The target is a DUF3067 domain-containing protein from Synechococcales.

Target sequence: MATGPLTAAEVCALLQQRWGASYDVHLIQRRRRIYLQIMWCYLEQLSFPLDESTYMARLMDLVETVNQLGKGEAVRTWLRTTTDRPRLGKALSLPLL

Starting binder sequence: GLEELMEELGEPLDYFEMDEFMQRFVAVAMRNIGEAAPYVYLLIRKLVEQFGLTEEQVMQVAEDAKEDGEEELGEIFKREAERAFEELAAQ

Backbone model:
Amino acid sequence: MATGPLTAAEVCALLQQRWGASYDVHLIQRRRRIYLQIMWCYLEQLSFPLDESTYMARLMDLVETVNQLGKGEAVRTWLRTTTDRPRLGKALSLPLL
Amino acid sequence: GLEELMEELGEPLDYFEMDEFMQRFVAVAMRNIGEAAPYVYLLIRKLVEQFGLTEEQVMQVAEDAKEDGEEELGEIFKREAERAFEELAAQ
């Protein structure tokens, strides 16, 4: 059931609830397809290159794009239900288009 | 082989490049398992020194390999991680 536009706060909360860390999230394009990808590095990691405000600003931009694509509910559902986890060496990806 | 892959670790990698490197490393290491241990150690040093991984995170890499059916590589990772973190704790 739709619960409105996806928000950055919601995504961050789901990441924390599911895996205990604010994992880095990206939109990538390959062969005319767009994927949401969760990388293995996370905000709380000492070597993470972004501070919290920059991380959140980028996440807000990502979420706005997801909502413009009409894929907010797909992302929300996937974050709640995927059996996989972010990890080094195996991309955790959701095709959006 | 493993020797060629380890040349890539001589340069800083971003975490996208590290993720792709790891996929290739696993495949080559499984084909060369009898030689893998010193290269696994060097990879662990890279993960700790450049990316700041904790011992728990490195042990999770070992468990991930076992879950994917790469049991022998996972055991090597665990052993080399224990060695690496014991050395760091002594400093």
């Amino acid at each position: 059931m739709a619960t409105g536009p996806l928000t950055a706060a919601e995504v961050c909360a789901l990441l924390q609830q599911r895996w205990g860390a604010s994992y880095d999230v990206h939109l990538i394009q390959r062969r005319r397809r767009i994927y949401l990808q969760i990388m293995w590095c996370y905000l709380e990691q000492l070597s993470f290159p972004l501070d919290e405000s920059t991380y959140m600003a980028r996440l807000m931009d990502l979420v706005e794009t997801v909502n413009q694509l009409g894929k907010g509910e797909a992302v929300r559902t996937w974050l709640r239900t995927t059996t996989d986890r972010p990890r080094l060496g195996k991309a955790l990806s959701l095709p959006l288009l | 082989g493993l020797e060629e892959l380890m040349e890539e670790l001589g340069e800083p990698l971003d975490y996208f490049e590290m993720d792709e490197f790891m996929q290739r490393f696993v495949a080559v290491a499984m084909r060369n398992i009898g030689e893998a241990a010193p290269y696994v150690y060097l990879l662990i040093r890279k993960l700790v020194e450049q990316f700041g991984l904790t011992e728990e995170q490195v042990m999770q890499v070992a468990e991930d390999a076992k879950e994917d059916g790469e049991e022998e590589l996972g055991e090597i990772f665990k052993r080399e991680a224990e060695r690496a973190f014991e050395e760091l704790a002594a400093q």

All structures and outcomes here are a model's predictions, and none has been tested by experiment.

In round 1, what happens with histidine in place of the binder's Tyr15 and asparagine in place of Asp19? Tyr15 makes a backbone hydrogen bond to target Trp40 and lies against Trp40, Cys41, Phe48 and Pro49. Asp19 touches target Met39, Trp40 and Gly89, hydrogen-bonding to the Gly89 backbone.

Prediction: The design is more likely to bind and becomes the incumbent, the best so far and the base for further mutations. His15 keeps only the Trp40 and Cys41 contacts, while Asn19 adds a hydrogen bond to the target's Lys90 backbone. A neutral amide may suit this loop better than an acid, though either mutation could be responsible.

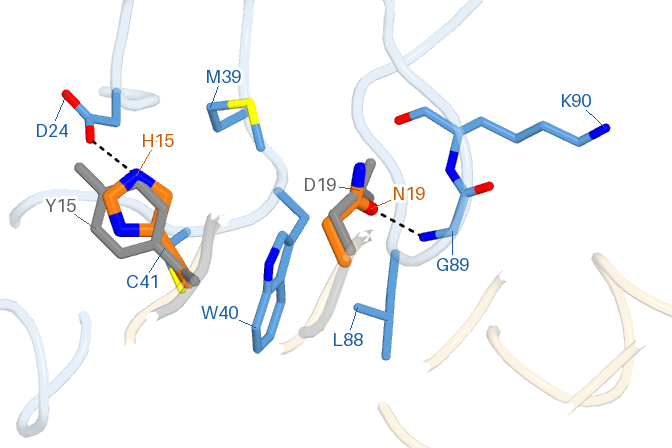
Histidine in place of Tyr15 and asparagine in place of Asp19, with old side chains gray, new ones orange, and target residues including Trp40, Gly89 and Lys90 blue. These views use one predicted model apiece and draw its polar contacts as dashes; some don't hold up in repeat predictions, and the text doesn't count them.

In round 2, what about glutamine in place of binder Leu47 and tyrosine in place of Phe51? Leu47 rests on target Leu88; Phe51 touches target Trp40 and makes a backbone hydrogen bond to target Ser47.

Prediction: Binding is far less likely, and the incumbent stays. The model cannot place the binder reliably. Both mutations bring polar groups to hydrophobic contacts, where burying them may be costly.

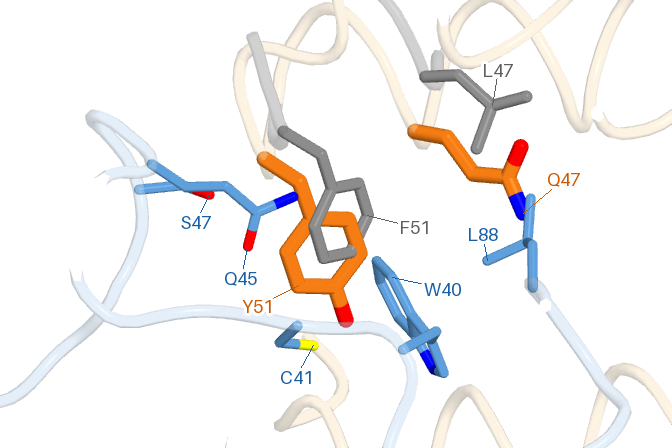
Glutamine in place of Leu47 and tyrosine in place of Phe51, with target Trp40, Ser47 and Leu88.

How does round 3 fare, with glycine in place of binder Asp68 and glutamate in place of the binder's own Leu88? Asp68 forms salt bridges with target Arg87 and Lys90; binder Leu88 has no lasting target contact.

Prediction: This variant is much less likely to bind and is dropped. Its position is uncertain. Glycine removes a complementary charge and may also loosen the helix.

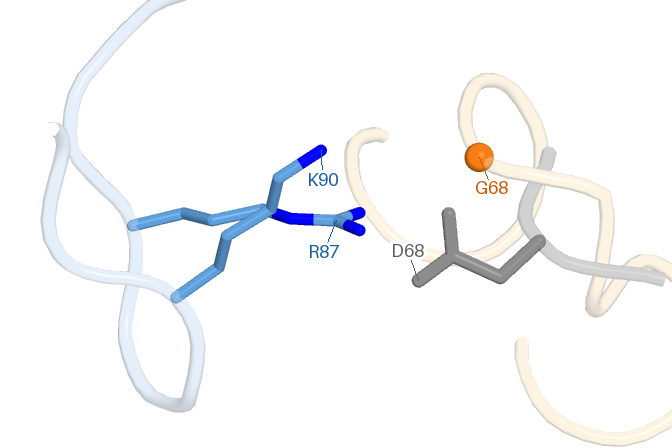
Glycine in place of Asp68, with target Arg87 and Lys90.

What follows in round 4 from valine in place of binder Gln23 and glycine in place of Asp64? Gln23 touches target Gly89, and Asp64 pairs with target Arg85 and Arg87.

Prediction: The model finds binding less likely, so neither is kept. No clear binding arrangement emerges, plausibly because the arginines lose an acidic partner.

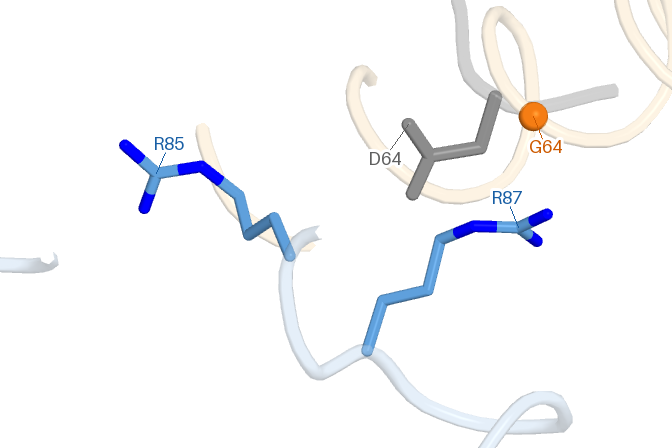
Glycine in place of Asp64, with target Arg85 and Arg87.

What if round 5 puts methionine in place of binder Gln60 and leucine in place of Asp68? Gln60 grazes target Arg85, while Asp68 pairs with target Arg87 and Lys90.

Prediction: The design is less likely to bind than the incumbent, and its placement is unresolved. Leucine suits a helix but cannot form salt bridges, which suggests that charge matters at position 68.

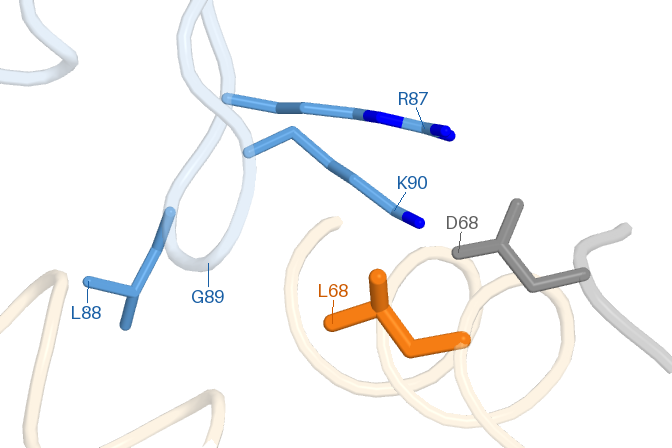
Leucine in place of Asp68, overlaid on the earlier design's pose, with target Arg87 and Lys90.

In round 6, what comes of glutamate in place of binder Gln57 and leucine in place of Ala65? Gln57 hydrogen-bonds to target Tyr42; Ala65 makes no consistent target contact.

Prediction: Binding becomes far more likely, and both mutations join the incumbent. Glu57 leaves Tyr42 to lie against target Gln45 and hydrogen-bond to Ser47 and the Leu46 backbone. Binder His15 gains contact with target Pro49, binder Asn19 with the target's Ala91 backbone, and binder Thr54 with target Leu46. Binder Phe51 and Glu67 lose their bonds to target Ser47 and Arg87, respectively. The carboxylate probably suits the loop's hydrogen-bond donors, although Leu65, still off the interface, may help by firming the fold.

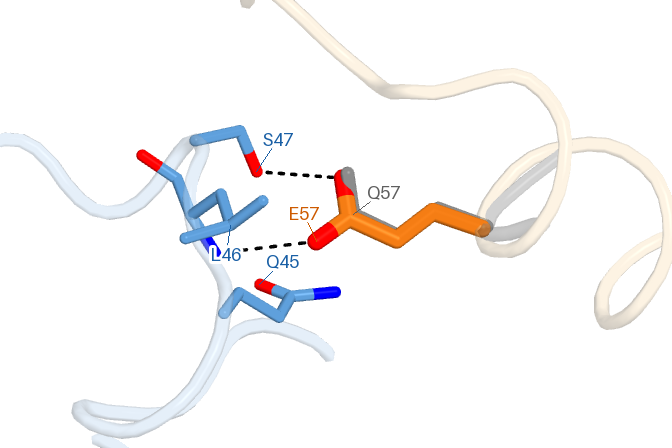
Glutamate in place of Gln57, the old binder overlaid on the new pose, with target Gln45, Leu46 and Ser47.

How does round 7 go, with leucine in place of binder Phe16 and arginine in place of Gln23? Phe16 sits against target His26, Ile28 and Met39; Gln23 now only brushes target Gly89.

Prediction: The pair leaves the design much less likely to bind and is discarded. The model finds no dependable fit. Leucine may cover this patch less well than a flat ring.

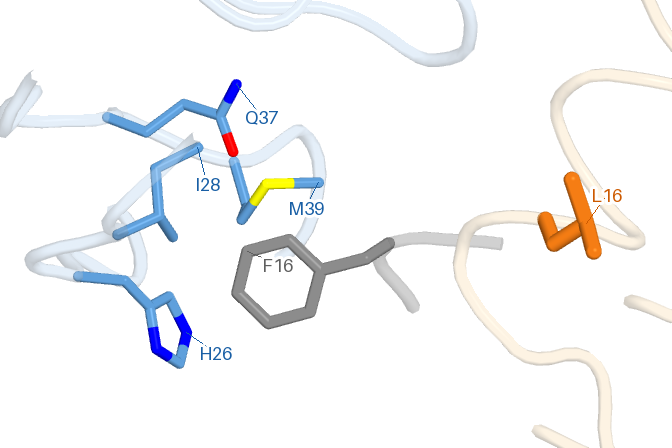
Leucine in place of Phe16, overlaid on the earlier design's pose, with target His26, Ile28 and Met39.

In round 8, what about glutamate in place of binder Asn19 and phenylalanine in place of Leu53? Both old residues touch target Trp40, and Asn19 hydrogen-bonds to the target backbone at Gly89, Lys90 and Ala91.

Prediction: By the model, binding is far less likely, and the incumbent stands. Both new residues keep the old contacts, but binder Thr54 and Glu57 lose target Leu46, and Glu57 also loses Gln45. The larger side chains may nudge the binder away from that loop.

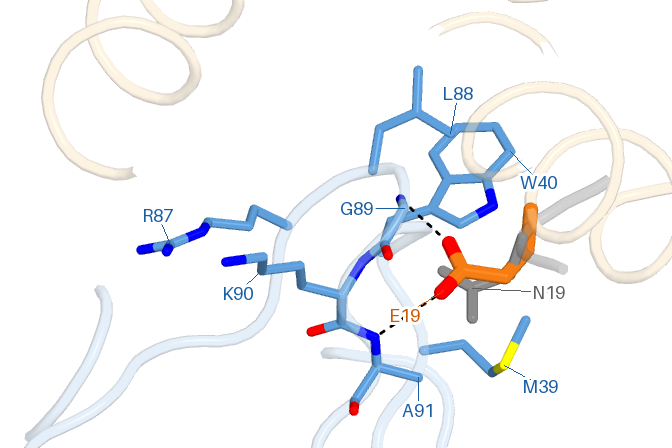
Glutamate in place of Asn19, with target Trp40, Gly89, Lys90 and Ala91.

What if round 9 instead puts valine in place of binder Asn19 and isoleucine in place of Leu53, the same neighbours of target Trp40?

Prediction: This design is also far less likely to bind and is set aside. It cannot be placed with confidence. Valine's side chain cannot hydrogen-bond to the target backbone, a likely part of the cost.

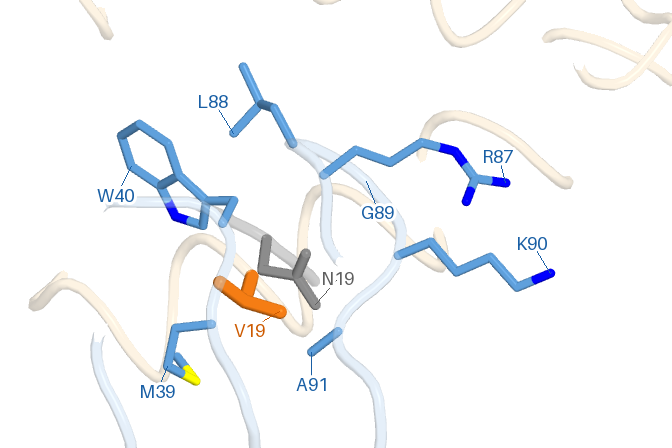
Valine in place of Asn19, with target Met39, Trp40 and Gly89.

What does round 10 bring, with tyrosine in place of binder Met18 and isoleucine in place of Glu57? Met18 leans on target Trp40, and Glu57 engages target Gln45, Leu46 and Ser47.

Prediction: Binding is much less likely, leaving the incumbent unchanged. No reliable complex emerges. Isoleucine cannot supply glutamate's hydrogen bonds, and tyrosine may crowd Trp40.

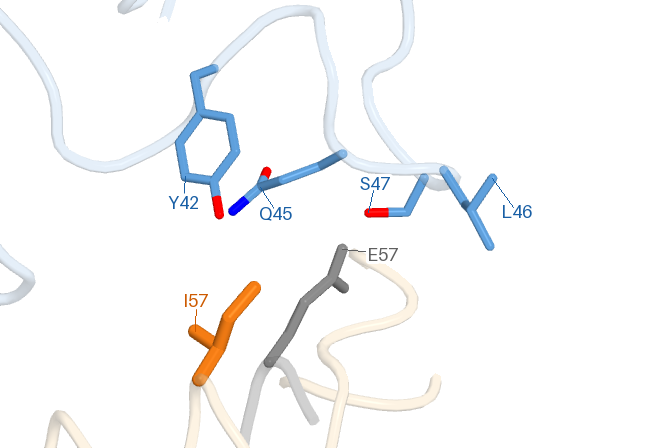
Isoleucine in place of Glu57, with target Tyr42, Gln45, Leu46 and Ser47.

In round 11, what follows from isoleucine in place of binder Leu53 and aspartate in place of Glu57? Leu53 touches target Trp40; Glu57 hydrogen-bonds to target Leu46 and Ser47.

Prediction: The variant is far less likely to bind and is not kept. Its orientation is uncertain. Aspartate retains the charge but may fall short of the loop, while isoleucine's branching may fit poorly beside Trp40.

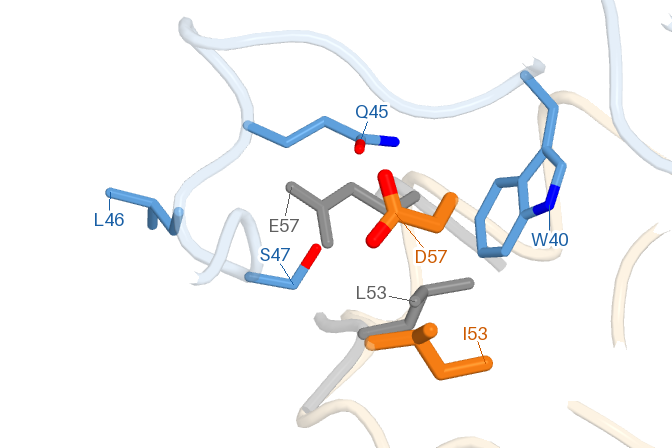
Isoleucine in place of Leu53 and aspartate in place of Glu57, overlaid on the earlier design's pose, with target Trp40, Leu46 and Ser47.

How does round 12 fare, with aspartate in place of binder Glu11 and arginine in place of Glu82? Neither glutamate consistently touches the target.

Prediction: The model rates binding less likely, so the incumbent remains. The new residues make no lasting target contact either, and the contacts do not explain the result.

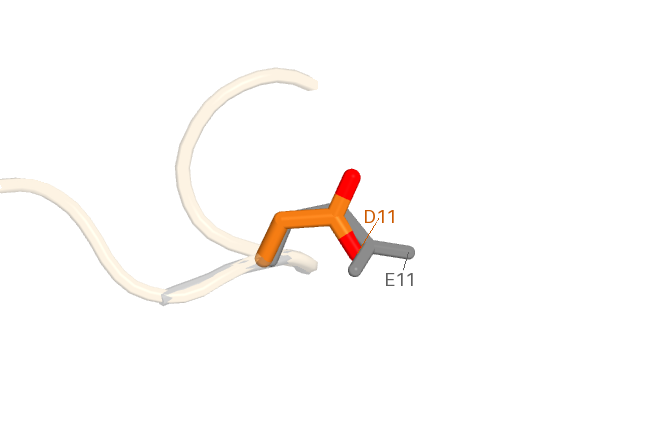
Aspartate in place of Glu11, with no target residue near enough to draw.

What happens in round 13 with threonine in place of binder Glu57 and isoleucine in place of Glu67? Glu57 meets the target loop from Gln45 to Ser47, and Glu67 pairs with target Arg85.

Prediction: Binding becomes far less likely, and both are dropped. Neither new residue holds a target contact. Binder Phe16, Asn19 and Thr54 lose target Ile28, Ala91 and Leu46, respectively, though binder Phe51 regains its bond to target Ser47. Removing both acidic anchors seems to loosen the wider interface.

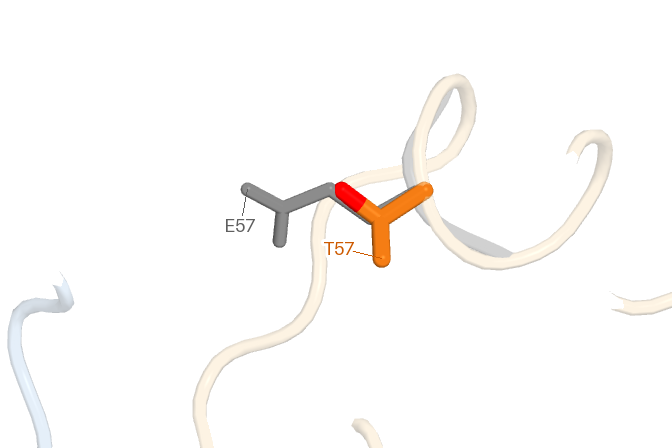
Threonine in place of Glu57, the old binder overlaid on the new pose, with no target residue near enough to draw.

In round 14, what about glutamine in place of binder Gly52 and tryptophan in place of Thr54? Gly52 skims target Ser47, and Thr54 rests on target Leu46.

Prediction: This design is less likely to bind, and the incumbent holds. Gln52 now meets Leu46, which Trp54 only grazes. Binder Gln23, Phe51 and Glu57 gain hydrogen bonds, but His15, Phe16 and Asn19 lose target Pro49, Ile28 and Ala91, respectively. Extra bulk in this binder loop may shift the whole fit.

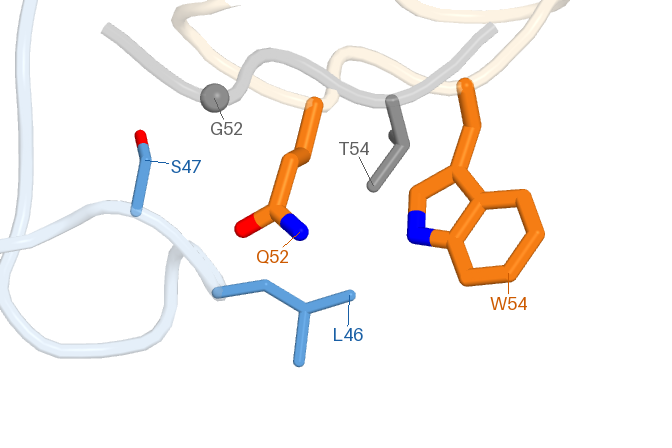
Glutamine in place of Gly52 and tryptophan in place of Thr54, with target Leu46 and Ser47.

What if round 15 puts threonine in place of both binder Phe51 and Glu57? Phe51 touches target Trp40, and Glu57 bonds to target Leu46 and Ser47.

Prediction: The variant is much less likely to bind and is discarded. The model settles on no clear placement. Threonine is probably too short to do either job.

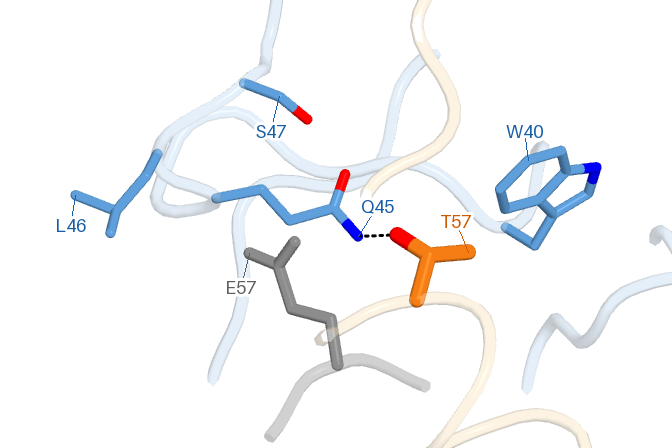
Threonine in place of Glu57, with target Trp40, Gln45, Leu46 and Ser47.

How does round 16 go, with isoleucine in place of binder Asn19 and tyrosine in place of Leu47? Asn19 bonds to the target backbone from Gly89 to Ala91, and Leu47 meets target Leu88.

Prediction: Binding is far less likely than with the incumbent, and the complex is poorly defined. Lost side-chain hydrogen bonds and a bulkier ring may both disturb the grip on this target loop.

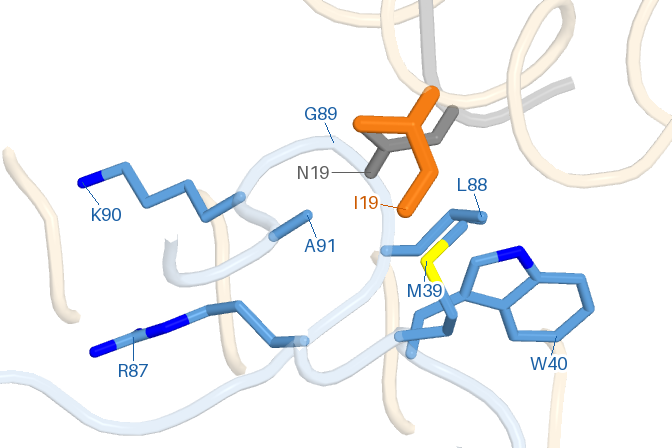
Isoleucine in place of Asn19, with target Leu88, Gly89, Lys90 and Ala91.

In round 17, what comes of isoleucine in place of binder Met18 and glutamate in place of binder Met30? Met18 touches target Trp40; Met30 has no regular target contact.

Prediction: The design is more likely to bind and becomes the incumbent. Ile18 still lies against Trp40, and Glu30 stays off the interface, so the contacts offer no explanation for the gain.

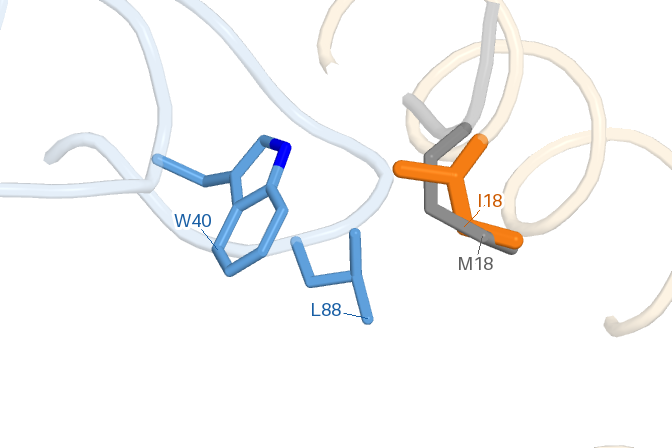
Isoleucine in place of Met18, with target Trp40 and Leu88.

What does round 18 bring, with alanine in place of binder Phe16 and proline in place of Leu47? Phe16 covers target His26, Ile28 and Met39, and Leu47 touches target Leu88.

Prediction: Binding is much less likely, and the incumbent stays. Ala16 only brushes His26 and Met39, Pro47 loses Leu88, and binder Asp68 no longer nestles against target Arg87. Lost hydrophobic contact probably contributes, and proline may distort its helix.

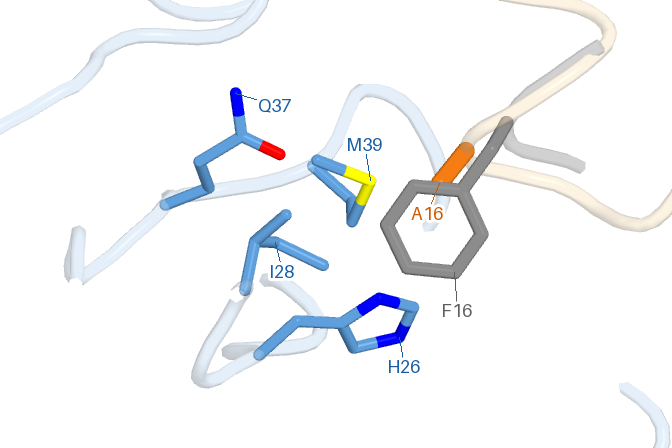
Alanine in place of Phe16, with target His26, Ile28 and Met39.

Which design is best overall?

Prediction: The round 17 design is best, and far more likely to bind than the start, with a confidently modelled interface. It carries His15, Ile18, Asn19, Glu30, Glu57 and Leu65.

Final binder sequence: GLEELMEELGEPLDHFEINEFMQRFVAVAERNIGEAAPYVYLLIRKLVEQFGLTEEEVMQVAEDLKEDGEEELGEIFKREAERAFEELAAQ

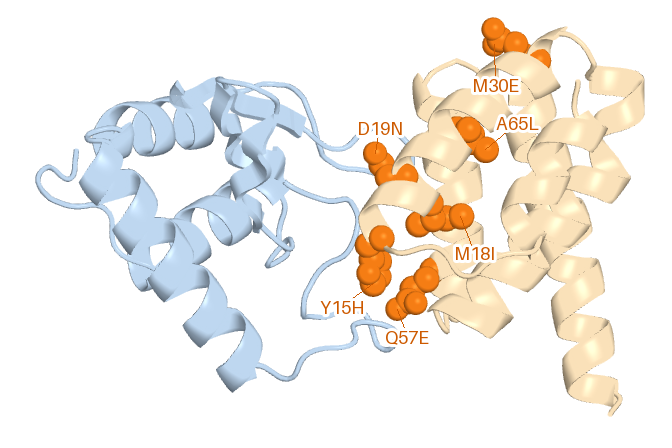
The final complex, with the target pale blue, the binder pale orange and side chains that differ from the start as orange spheres.

What does this target want from a binder?

Mutations came in pairs, so single-position preferences are inferences. The predictions favor hydrophobic cover: binder Phe16 on target His26, Ile28 and Met39; binder Ile18 and Leu53, alongside the His15 ring, on target Trp40; and binder Met22, Leu47 and Val61 on target Leu88.

They also favor polar groups of suitable reach: binder Asn19 for the target backbone from Gly89 to Ala91, and binder Glu57, beside a compact Thr54, for the target loop from Gln45 to Ser47. Acids complete the interface, with binder Asp64, Glu67 and Asp68 facing target Arg85 and Arg87, and binder Glu20 pairing with target Arg30.

In the binder, the predictions disfavor shrinking Phe16, replacing Asn19 or Leu47, shortening Glu57, removing the acids at 64, 67 and 68, adding bulk at 52 to 54, and putting glycine or proline into the interface helices.